Reading an antibody interface on a DUF1871 domain-containing protein, one swap at a time

The target is a DUF1871 domain-containing protein from Paenibacillaceae, and the binder is an antibody Fv, one heavy and one light variable domain. The site poses a mixed chemical problem. Helices offer oily leucine and isoleucine side chains, but acidic residues sit among them, and the neighboring loops add exposed backbone, polar groups and tyrosines. A binder has to fill the greasy patches while answering the charges and hydrogen-bonding groups around them. The structures and binding effects described here are all computed estimates, and only experiments could confirm them.

Target sequence: MNRELFTLVKKIINEWDPSGLLAIHCPEDEYHSEINEIIIYLESQENLKDDELGNYIYKIFKEYLEEQFNETREKSIEISQRIIKEINDETYYR
Starting antibody, heavy then light: VH: EVQLVQSGAEVKKPGASVKVSCEASGYNFTYYALNWVRQATGQGPEWMGWMNPKSGGTGYAQKFQGRVTLTGDTSISTAYMELSSLRSEDTAVYYCARGFNILLPSGGQALSLWGRGTLVTVSS VL: DIVMTQSPSILSASVGDRVTITCRASQTIIDRLAWYQQKPAEAPKLLIYKANILKSGVPSRFSGSGSGTEFTLTISSLQPDDFGIYYCQQSYDLPLNFGQGTKVEIK

This is the structural model for those sequences.
Amino acid sequence: MNRELFTLVKKIINEWDPSGLLAIHCPEDEYHSEINEIIIYLESQENLKDDELGNYIYKIFKEYLEEQFNETREKSIEISQRIIKEINDETYYR
Amino acid sequence: EVQLVQSGAEVKKPGASVKVSCEASGYNFTYYALNWVRQATGQGPEWMGWMNPKSGGTGYAQKFQGRVTLTGDTSISTAYMELSSLRSEDTAVYYCARGFNILLPSGGQALSLWGRGTLVTVSS
Amino acid sequence: DIVMTQSPSILSASVGDRVTITCRASQTIIDRLAWYQQKPAEAPKLLIYKANILKSGVPSRFSGSGSGTEFTLTISSLQPDDFGIYYCQQSYDLPLNFGQGTKVEIK
Repeated sequence: MNRELFTLVKKIINEWDPSGLLAIHCPEDEYHSEINEIIIYLESQENLKDDELGNYIYKIFKEYLEEQFNETREKSIEISQRIIKEINDETYYR
Repeated sequence: EVQLVQSGAEVKKPGASVKVSCEASGYNFTYYALNWVRQATGQGPEWMGWMNPKSGGTGYAQKFQGRVTLTGDTSISTAYMELSSLRSEDTAVYYCARGFNILLPSGGQALSLWGRGTLVTVSS
Repeated sequence: DIVMTQSPSILSASVGDRVTITCRASQTIIDRLAWYQQKPAEAPKLLIYKANILKSGVPSRFSGSGSGTEFTLTISSLQPDDFGIYYCQQSYDLPLNFGQGTKVEIK
């Protein structure tokens, strides 16, 4: 069950590639820890809001990657909106 | 304030239909499945079905398949449960309830937010 | 359909007692189990989800344990406000069946 959500979030995060690590051929699991934190957050929040997930994504990537993370808070909010949209589009919910 | 507000009590005759409304406020209606649960006096809760507010997709308990219809109107953040061909054993309190988590691919969620219930009485 | 069976059906205890309620699933539900408290004329109230995670605002004297097919709800020191009916519910597969309930009465 969590594997479907992990695959969805991983696809979005890897496509984003916020530190450019995949573009320079680092392994596809480079962001695995951050992705797990996002999933734990999604499963724990009773009244999730778009901006709260985006702020959490920004915080987590800043913590894990520090100076390697150069994306804006606004971009992190855009990523959160995409995650929520794909969850709601029912590819995995029927 | 996050809440679910249900329509008022109904008295129906056998063979009729009832439609109960559930208006959501304080959260994004399309983010969470809406569930319907009924409870007859002295009995445990009985899950009837759920509805995805974004897509309109539904799942029903087999017991109610063919008699229950779950719908929603996203423009007014309101879900509806219609039960047809009513019988006296359908007398119960009907609850709408929202899942704890955002819509997840696997479905199935703990019910964290409940309406106050709507008493439907079916009598001759 | 997954059948949820609770025991005991009725439990009488004194304030301060440790009480334990058991819920058994007819097949594995991993950790997809919730516990509810219901007081007269009220909707059920979620206490615990994912078998052992306490919902925000629920007193710490409530705890859950178990996985697979066997689950317990424990109240470490029963309070007067804890009387009522307790239900488990599985959220692993549709239909999302409840247990038949356990009534907790204060002596």

Residues are numbered sequentially along each chain. In the starting model, the heavy chain does most of the work. Its third CDR loop lays I102 on target L48 and I84, L104 on L5, and P105 on E4, L5 and Y92, while R98 and N101 hydrogen-bond to the target's backbone. Heavy Y31 and Y32 add hydrogen bonds from the first loop, and heavy K54 forms a salt bridge with target D89. On the light chain, K50 pairs with target E43 and K55 with E46. This antibody is the first baseline.

Step 1 combines heavy Y31W/F100I. The pair is predicted to be neutral, so the baseline stays. Y31 hydrogen-bonds to target D50 and packs on I84; W31 gives up that bond but spreads over L48, K49, D50 and I84. I100 keeps its packing on E46 and loses S44. Heavy Y32 and R98 also lose hydrogen bonds to the backbone of E46. The broader tryptophan contact may roughly offset the lost polar ones.

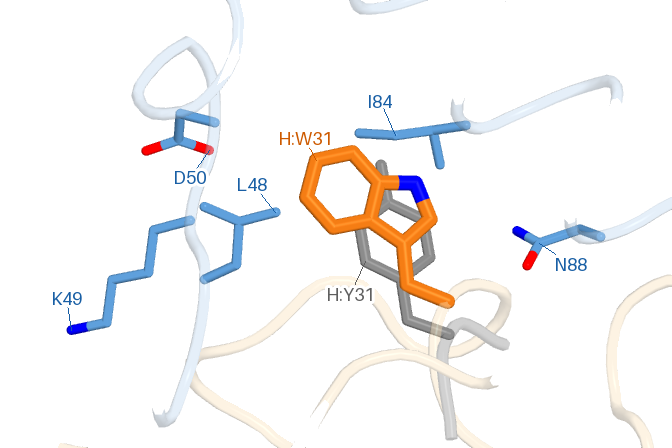
Heavy Y31W, with the old side chain in gray, the new one in orange and target residues L48, K49, D50, I84 and N88 in blue. Dashes in these pictures mark polar contacts in a single prediction; the description keeps to bonds found in a majority of the models.

Step 2 joins heavy G107A with light K55L. Predicted binding is far weaker, and the baseline is unchanged. Heavy G107 only grazes target Y93, whereas light K55 makes a salt bridge with E46. Leucine has no charge to offer that acid, which is a likely part of the loss, though the two swaps are not separated. The model no longer settles on a reliable placement.

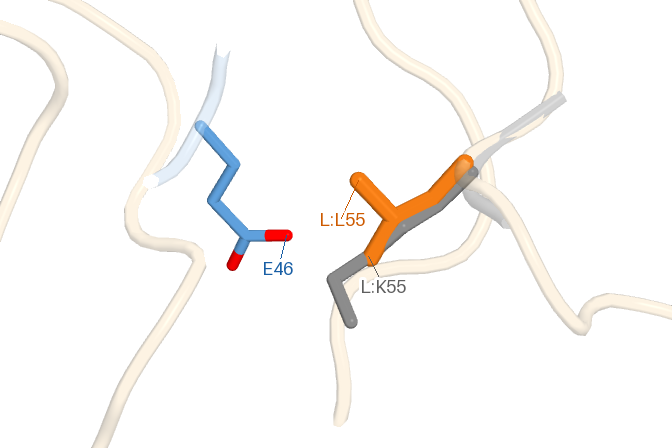
Light K55L laid onto the earlier design's pose, beside target E46.

Step 3 makes two changes in the third heavy loop, I102P/L104D. Together they are predicted to be severely harmful, and the baseline stands. I102 rests on target L48 and I84, and L104 on L5, all oily neighbors. Aspartate brings a negative charge to a greasy spot, and proline is a smaller side chain than isoleucine, so both probably cost packing. With no trustworthy pose, their shares can't be divided.

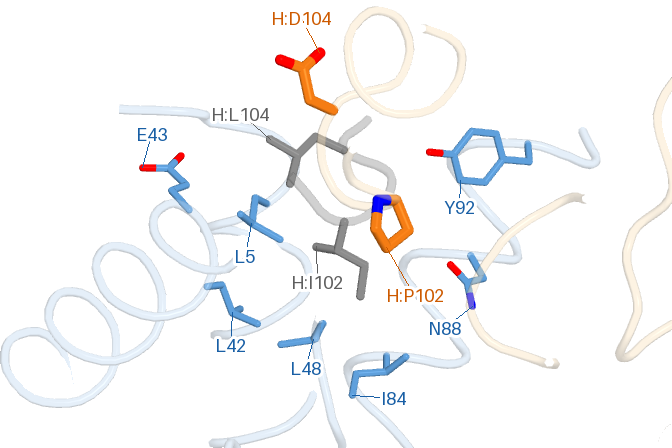
Heavy I102P/L104D near target L5, L42, E43, L48, I84, N88 and Y92.

Step 4 is a single swap, heavy K54Y. It is expected to reduce affinity, and the baseline is kept. K54 holds target D89 through a salt bridge; Y54 packs on K85 instead, and heavy P105 loses its contact with E4. The likely reason is that packing against a lysine doesn't repay the lost charge pairing with D89.

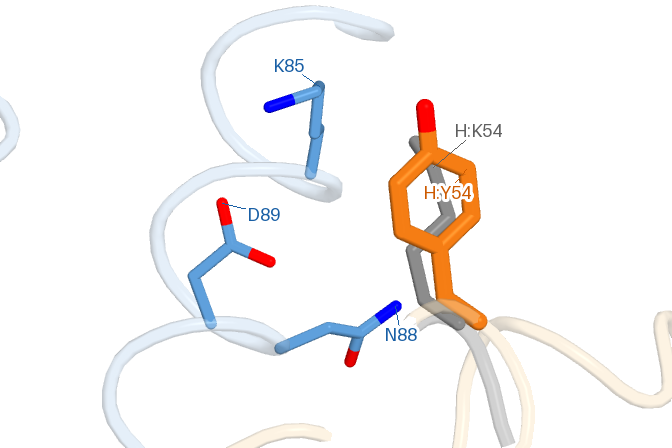
Heavy K54Y, with the old binder laid onto the new pose, near target K85, N88 and D89.

Step 5 sets heavy Y31W beside K54Q. Computed binding goes up, and this pair becomes the new baseline. W31 again covers target L48, K49, D50 and I84, while Q54 replaces the salt bridge to D89 with a hydrogen bond. An uncharged polar side chain can evidently still serve D89 in the model. The gain belongs to the pair, since neither swap has been tried alone.

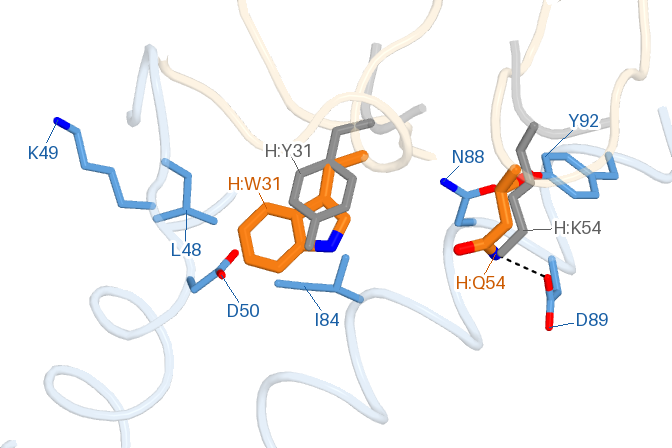
Heavy Y31W/K54Q near target L48, K49, D50, I84, N88, D89 and Y92.

Step 6 tries heavy R98S/F100N on that baseline. The combination is predicted to be strongly deleterious and is not carried forward. R98 hydrogen-bonds to target N47, and F100 packs on E46. Serine is much shorter than arginine, and asparagine lacks the phenyl ring, so reach and packing probably both suffer. The modelled complex loses its definition, which leaves the individual effects unknown.

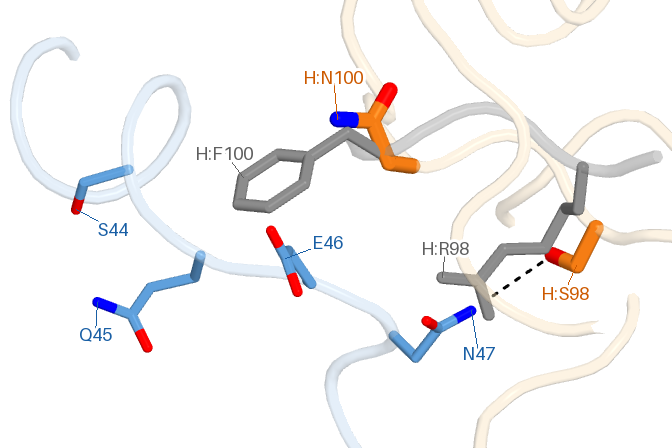
Heavy R98S/F100N near target S44, Q45, E46 and N47.

Step 7 pairs heavy Y32M with L104W. Predicted binding is weaker, so the baseline holds. Y32 hydrogen-bonds to the backbone of target L48, but M32 can't do so through its side chain and merely brushes E46. L104 sits on L5 and E43; W104 moves to Y92 as the whole pose shifts. Heavy L103 then takes over contacts with L5, L42 and E43, leaving N88, and Q54 loses D89. Tryptophan's bulk may be too much for the leucine's place.

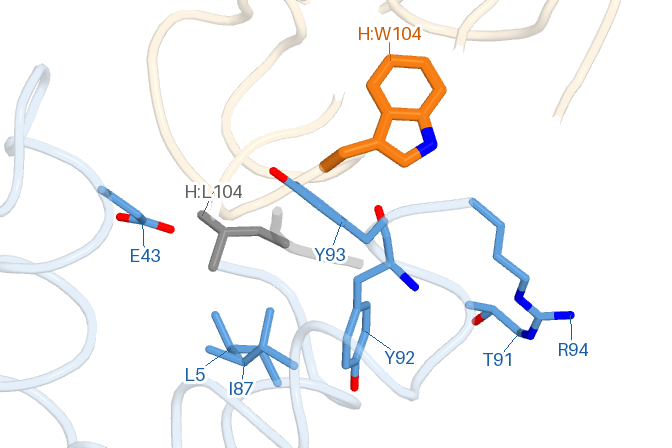
Heavy L104W near target L5, E43, I87, T91, Y92, Y93 and R94.

Step 8 changes heavy R98H/I102L. This is predicted to be very harmful, and the baseline remains. R98 reaches target N47 with a hydrogen bond, while I102 packs on L42, L48 and I84. Histidine is shorter than arginine, and leucine is as oily as isoleucine but differently shaped, so lost reach or a poorer fit could be to blame. Nothing in the model settles which, because the antibody is no longer placed with confidence.

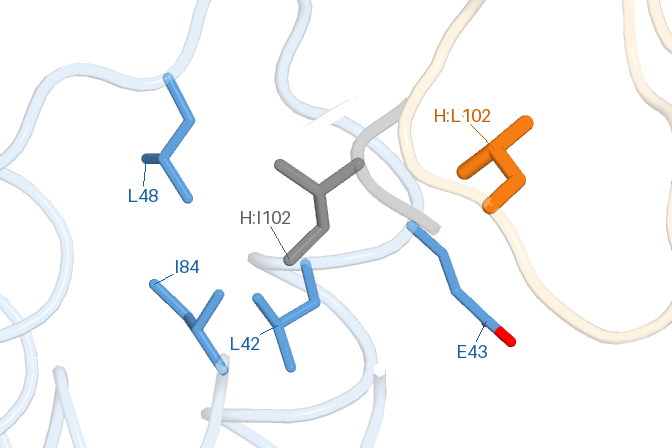
Heavy I102L laid onto the earlier design's pose, near target L42, E43, L48 and I84.

Step 9 alters heavy W31D/Q54K. Computed binding goes down sharply, and the baseline is retained. W31 covers target L48, K49, D50 and I84, and Q54 hydrogen-bonds to D89. Aspartate swaps a broad aromatic surface for a negative charge near D50, a plausible source of trouble. Lysine at 54 was workable beside Y31 in the starting antibody, which makes it a less obvious suspect, but the pair doesn't prove the point.

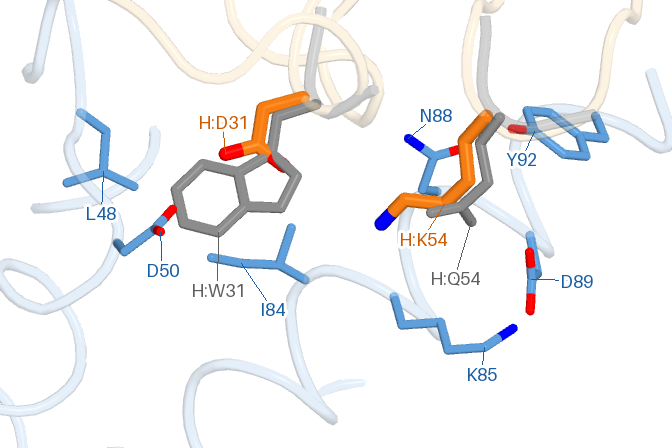
Heavy W31D/Q54K laid onto the earlier design's pose, near target L48, D50, I84, K85, N88, D89 and Y92.

Step 10 introduces heavy W31N/P105S. Affinity is expected to be greatly reduced, and the baseline does not move. W31 has its four-residue patch on the target, and P105 packs on E4 and L5. Asparagine and serine are both smaller and more polar than the residues they replace, so the oily surface buried on each side probably shrinks. Once more, no dependable pose survives to divide the blame.

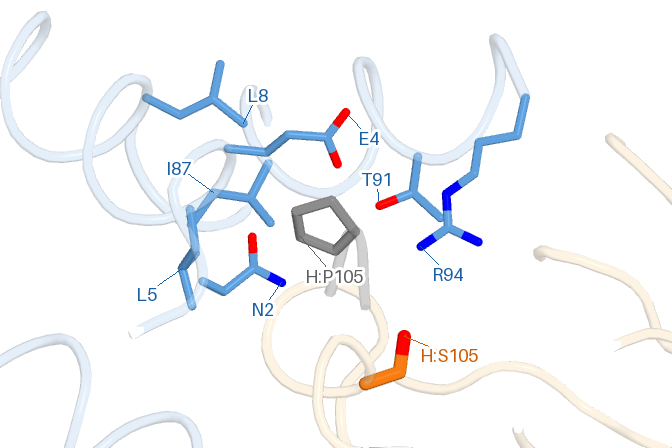
Heavy P105S laid onto the earlier design's pose, near target N2, E4, L5, L8, I87, T91 and R94.

Step 11 brings in heavy Y32R/S55D. The two are predicted to be markedly deleterious, and the baseline persists. Y32 hydrogen-bonds to the backbone of target L48; S55 has no lasting contact. Arginine can still hydrogen-bond, but it is a flexible, charged chain in place of an aromatic ring. Aspartate adds a negative charge next to Q54, the residue that serves D89. Either could hurt, and the test doesn't tell them apart.

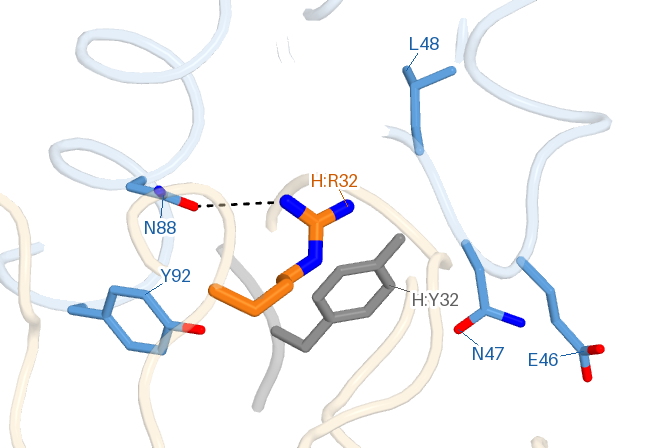
Heavy Y32R near target E46, N47, L48, N88 and Y92.

Step 12 exchanges heavy N28H/N101W. Predicted binding is far weaker, leaving the baseline in place. N28 hydrogen-bonds to target D50. N101 hydrogen-bonds to the backbone of L42 and E43 and packs on E43. Tryptophan is far bulkier than asparagine and lacks its amide, so crowding and lost hydrogen bonds are both reasonable guesses. The role of histidine stays open.

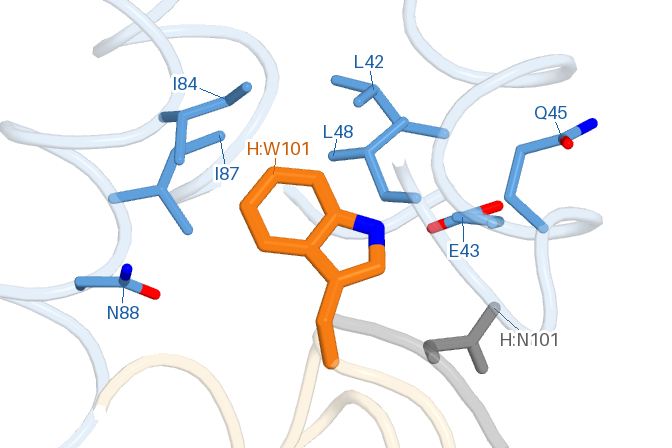
Heavy N101W near target L42, E43, Q45, L48, I84, I87 and N88.

Step 13 swaps heavy L103I/G108P. This pair is predicted to be greatly beneficial and becomes the new baseline. L103 packs on target N88 and T91; I103 keeps both and adds Y93, while heavy L104 gains L42. Neither G108 nor P108 has a steady target contact. Proline is stiffer than glycine and might steady the loop, but the few added contacts don't fully explain so large an effect, and the credit stays shared.

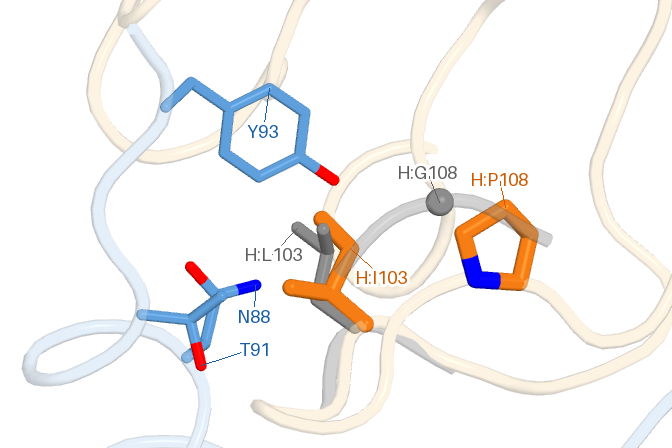
Heavy L103I/G108P near target N88, T91 and Y93.

Step 14 is heavy L104F alone. It is predicted to be severely harmful, and the baseline stays put. L104 packs on target L5, L42 and E43. Phenylalanine is just as oily but larger and flatter, so the likely problem is fit rather than polarity. As a single swap, this result does isolate the position.

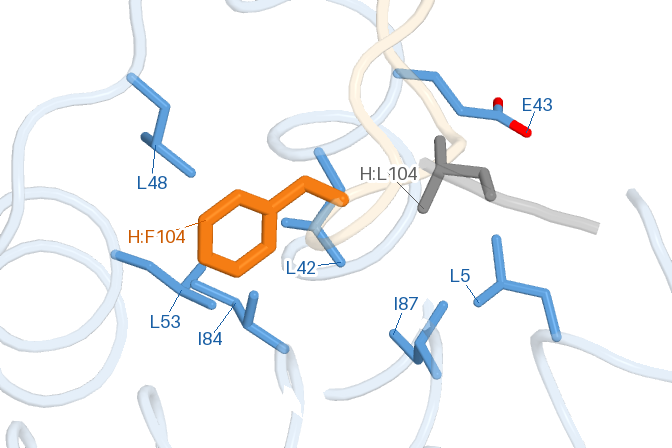
Heavy L104F laid onto the earlier design's pose, near target L5, L42, E43, L48, L53, I84 and I87.

Step 15 moves to the light chain with L96W alone. It is expected to enhance affinity, and the baseline now includes it. L96 makes no steady contact with the target, whereas W96 packs on Y93. Tryptophan's larger aromatic surface probably suits a tyrosine neighbor, and here the gain can be assigned to one swap.

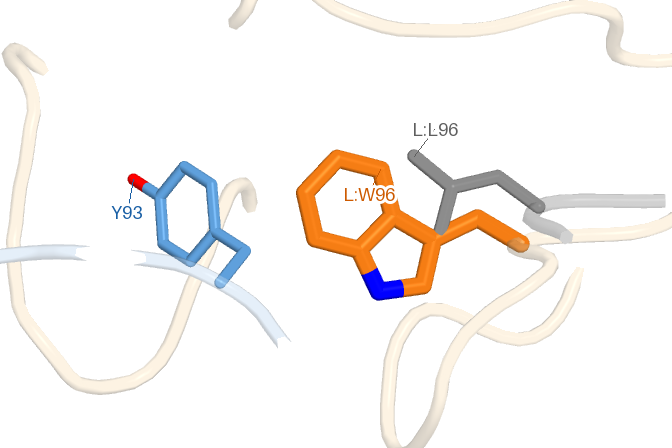
Light L96W near target Y93.

Step 16 tests heavy Y32N/S112T. Computed binding falls steeply, and the baseline is kept. Y32 hydrogen-bonds to the backbone of target E46 and L48, and S112 both hydrogen-bonds to and packs on E46. Asparagine is polar but much shorter than tyrosine, so it may not reach. Threonine keeps serine's hydroxyl and adds only a methyl group, yet its part can't be excluded.

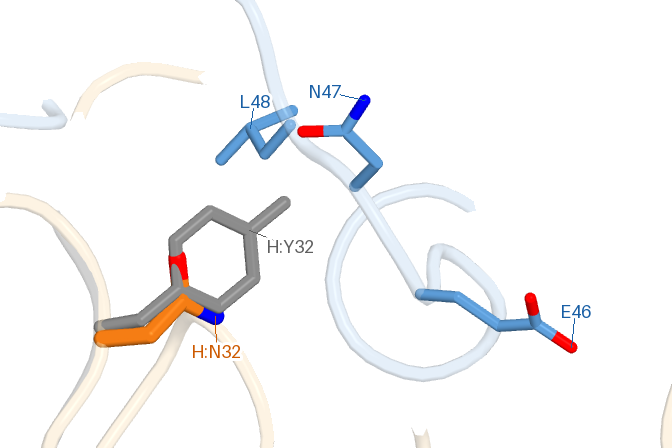
Heavy Y32N near target E46, N47 and L48.

The best design overall is therefore the baseline from step 15, with heavy Y31W, K54Q, L103I and G108P and light L96W. It is predicted to bind far better than the starting antibody.

Final antibody, heavy then light: VH: EVQLVQSGAEVKKPGASVKVSCEASGYNFTWYALNWVRQATGQGPEWMGWMNPQSGGTGYAQKFQGRVTLTGDTSISTAYMELSSLRSEDTAVYYCARGFNIILPSGPQALSLWGRGTLVTVSS VL: DIVMTQSPSILSASVGDRVTITCRASQTIIDRLAWYQQKPAEAPKLLIYKANILKSGVPSRFSGSGSGTEFTLTISSLQPDDFGIYYCQQSYDLPWNFGQGTKVEIK

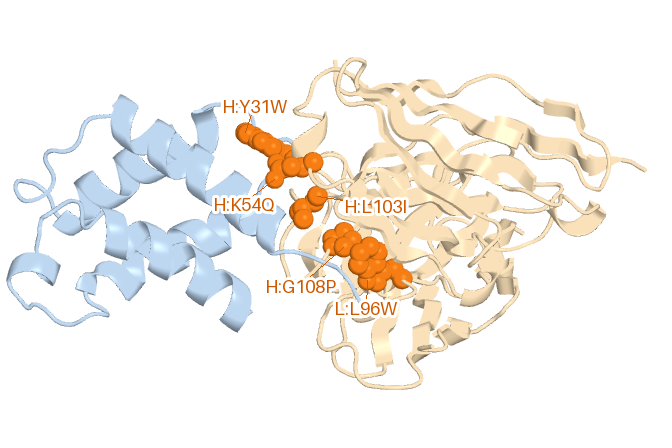
The whole final complex, with the target in pale blue, the binder in pale orange and the side chains that differ from the start as orange spheres.

What does this target want from a binder? The predictions favor a heavy chain whose third loop presents oily side chains of the right size. At heavy 104, leucine fits against target L5, L42, E43 and I87. Phenylalanine alone is strongly disfavored there, and tryptophan and aspartate both appear in losing pairs. Isoleucine at 102, facing L42, L48 and I84, and proline at 105, on E4 and L5, also look worth keeping, though their replacements were only tested in company. Isoleucine at 103 with proline at 108 is favored as a pair.

At heavy 31, a broad aromatic residue suits L48, K49, D50 and I84; the pairs that put aspartate or asparagine there fail. Heavy 54 calls for a side chain that can bond to D89: glutamine or lysine can, while tyrosine alone costs affinity. Tyrosine at heavy 32, arginine at 98 and asparagine at 101 supply hydrogen bonds to the E43 to L48 stretch, and every pair that removes one of them is predicted to lose. Light K55 answers the acid E46, and light W96 gives Y93 an aromatic partner. The things to avoid are charge in the oily patches, excess bulk at heavy 104, and the loss of polar groups that hold the target's backbone and acids.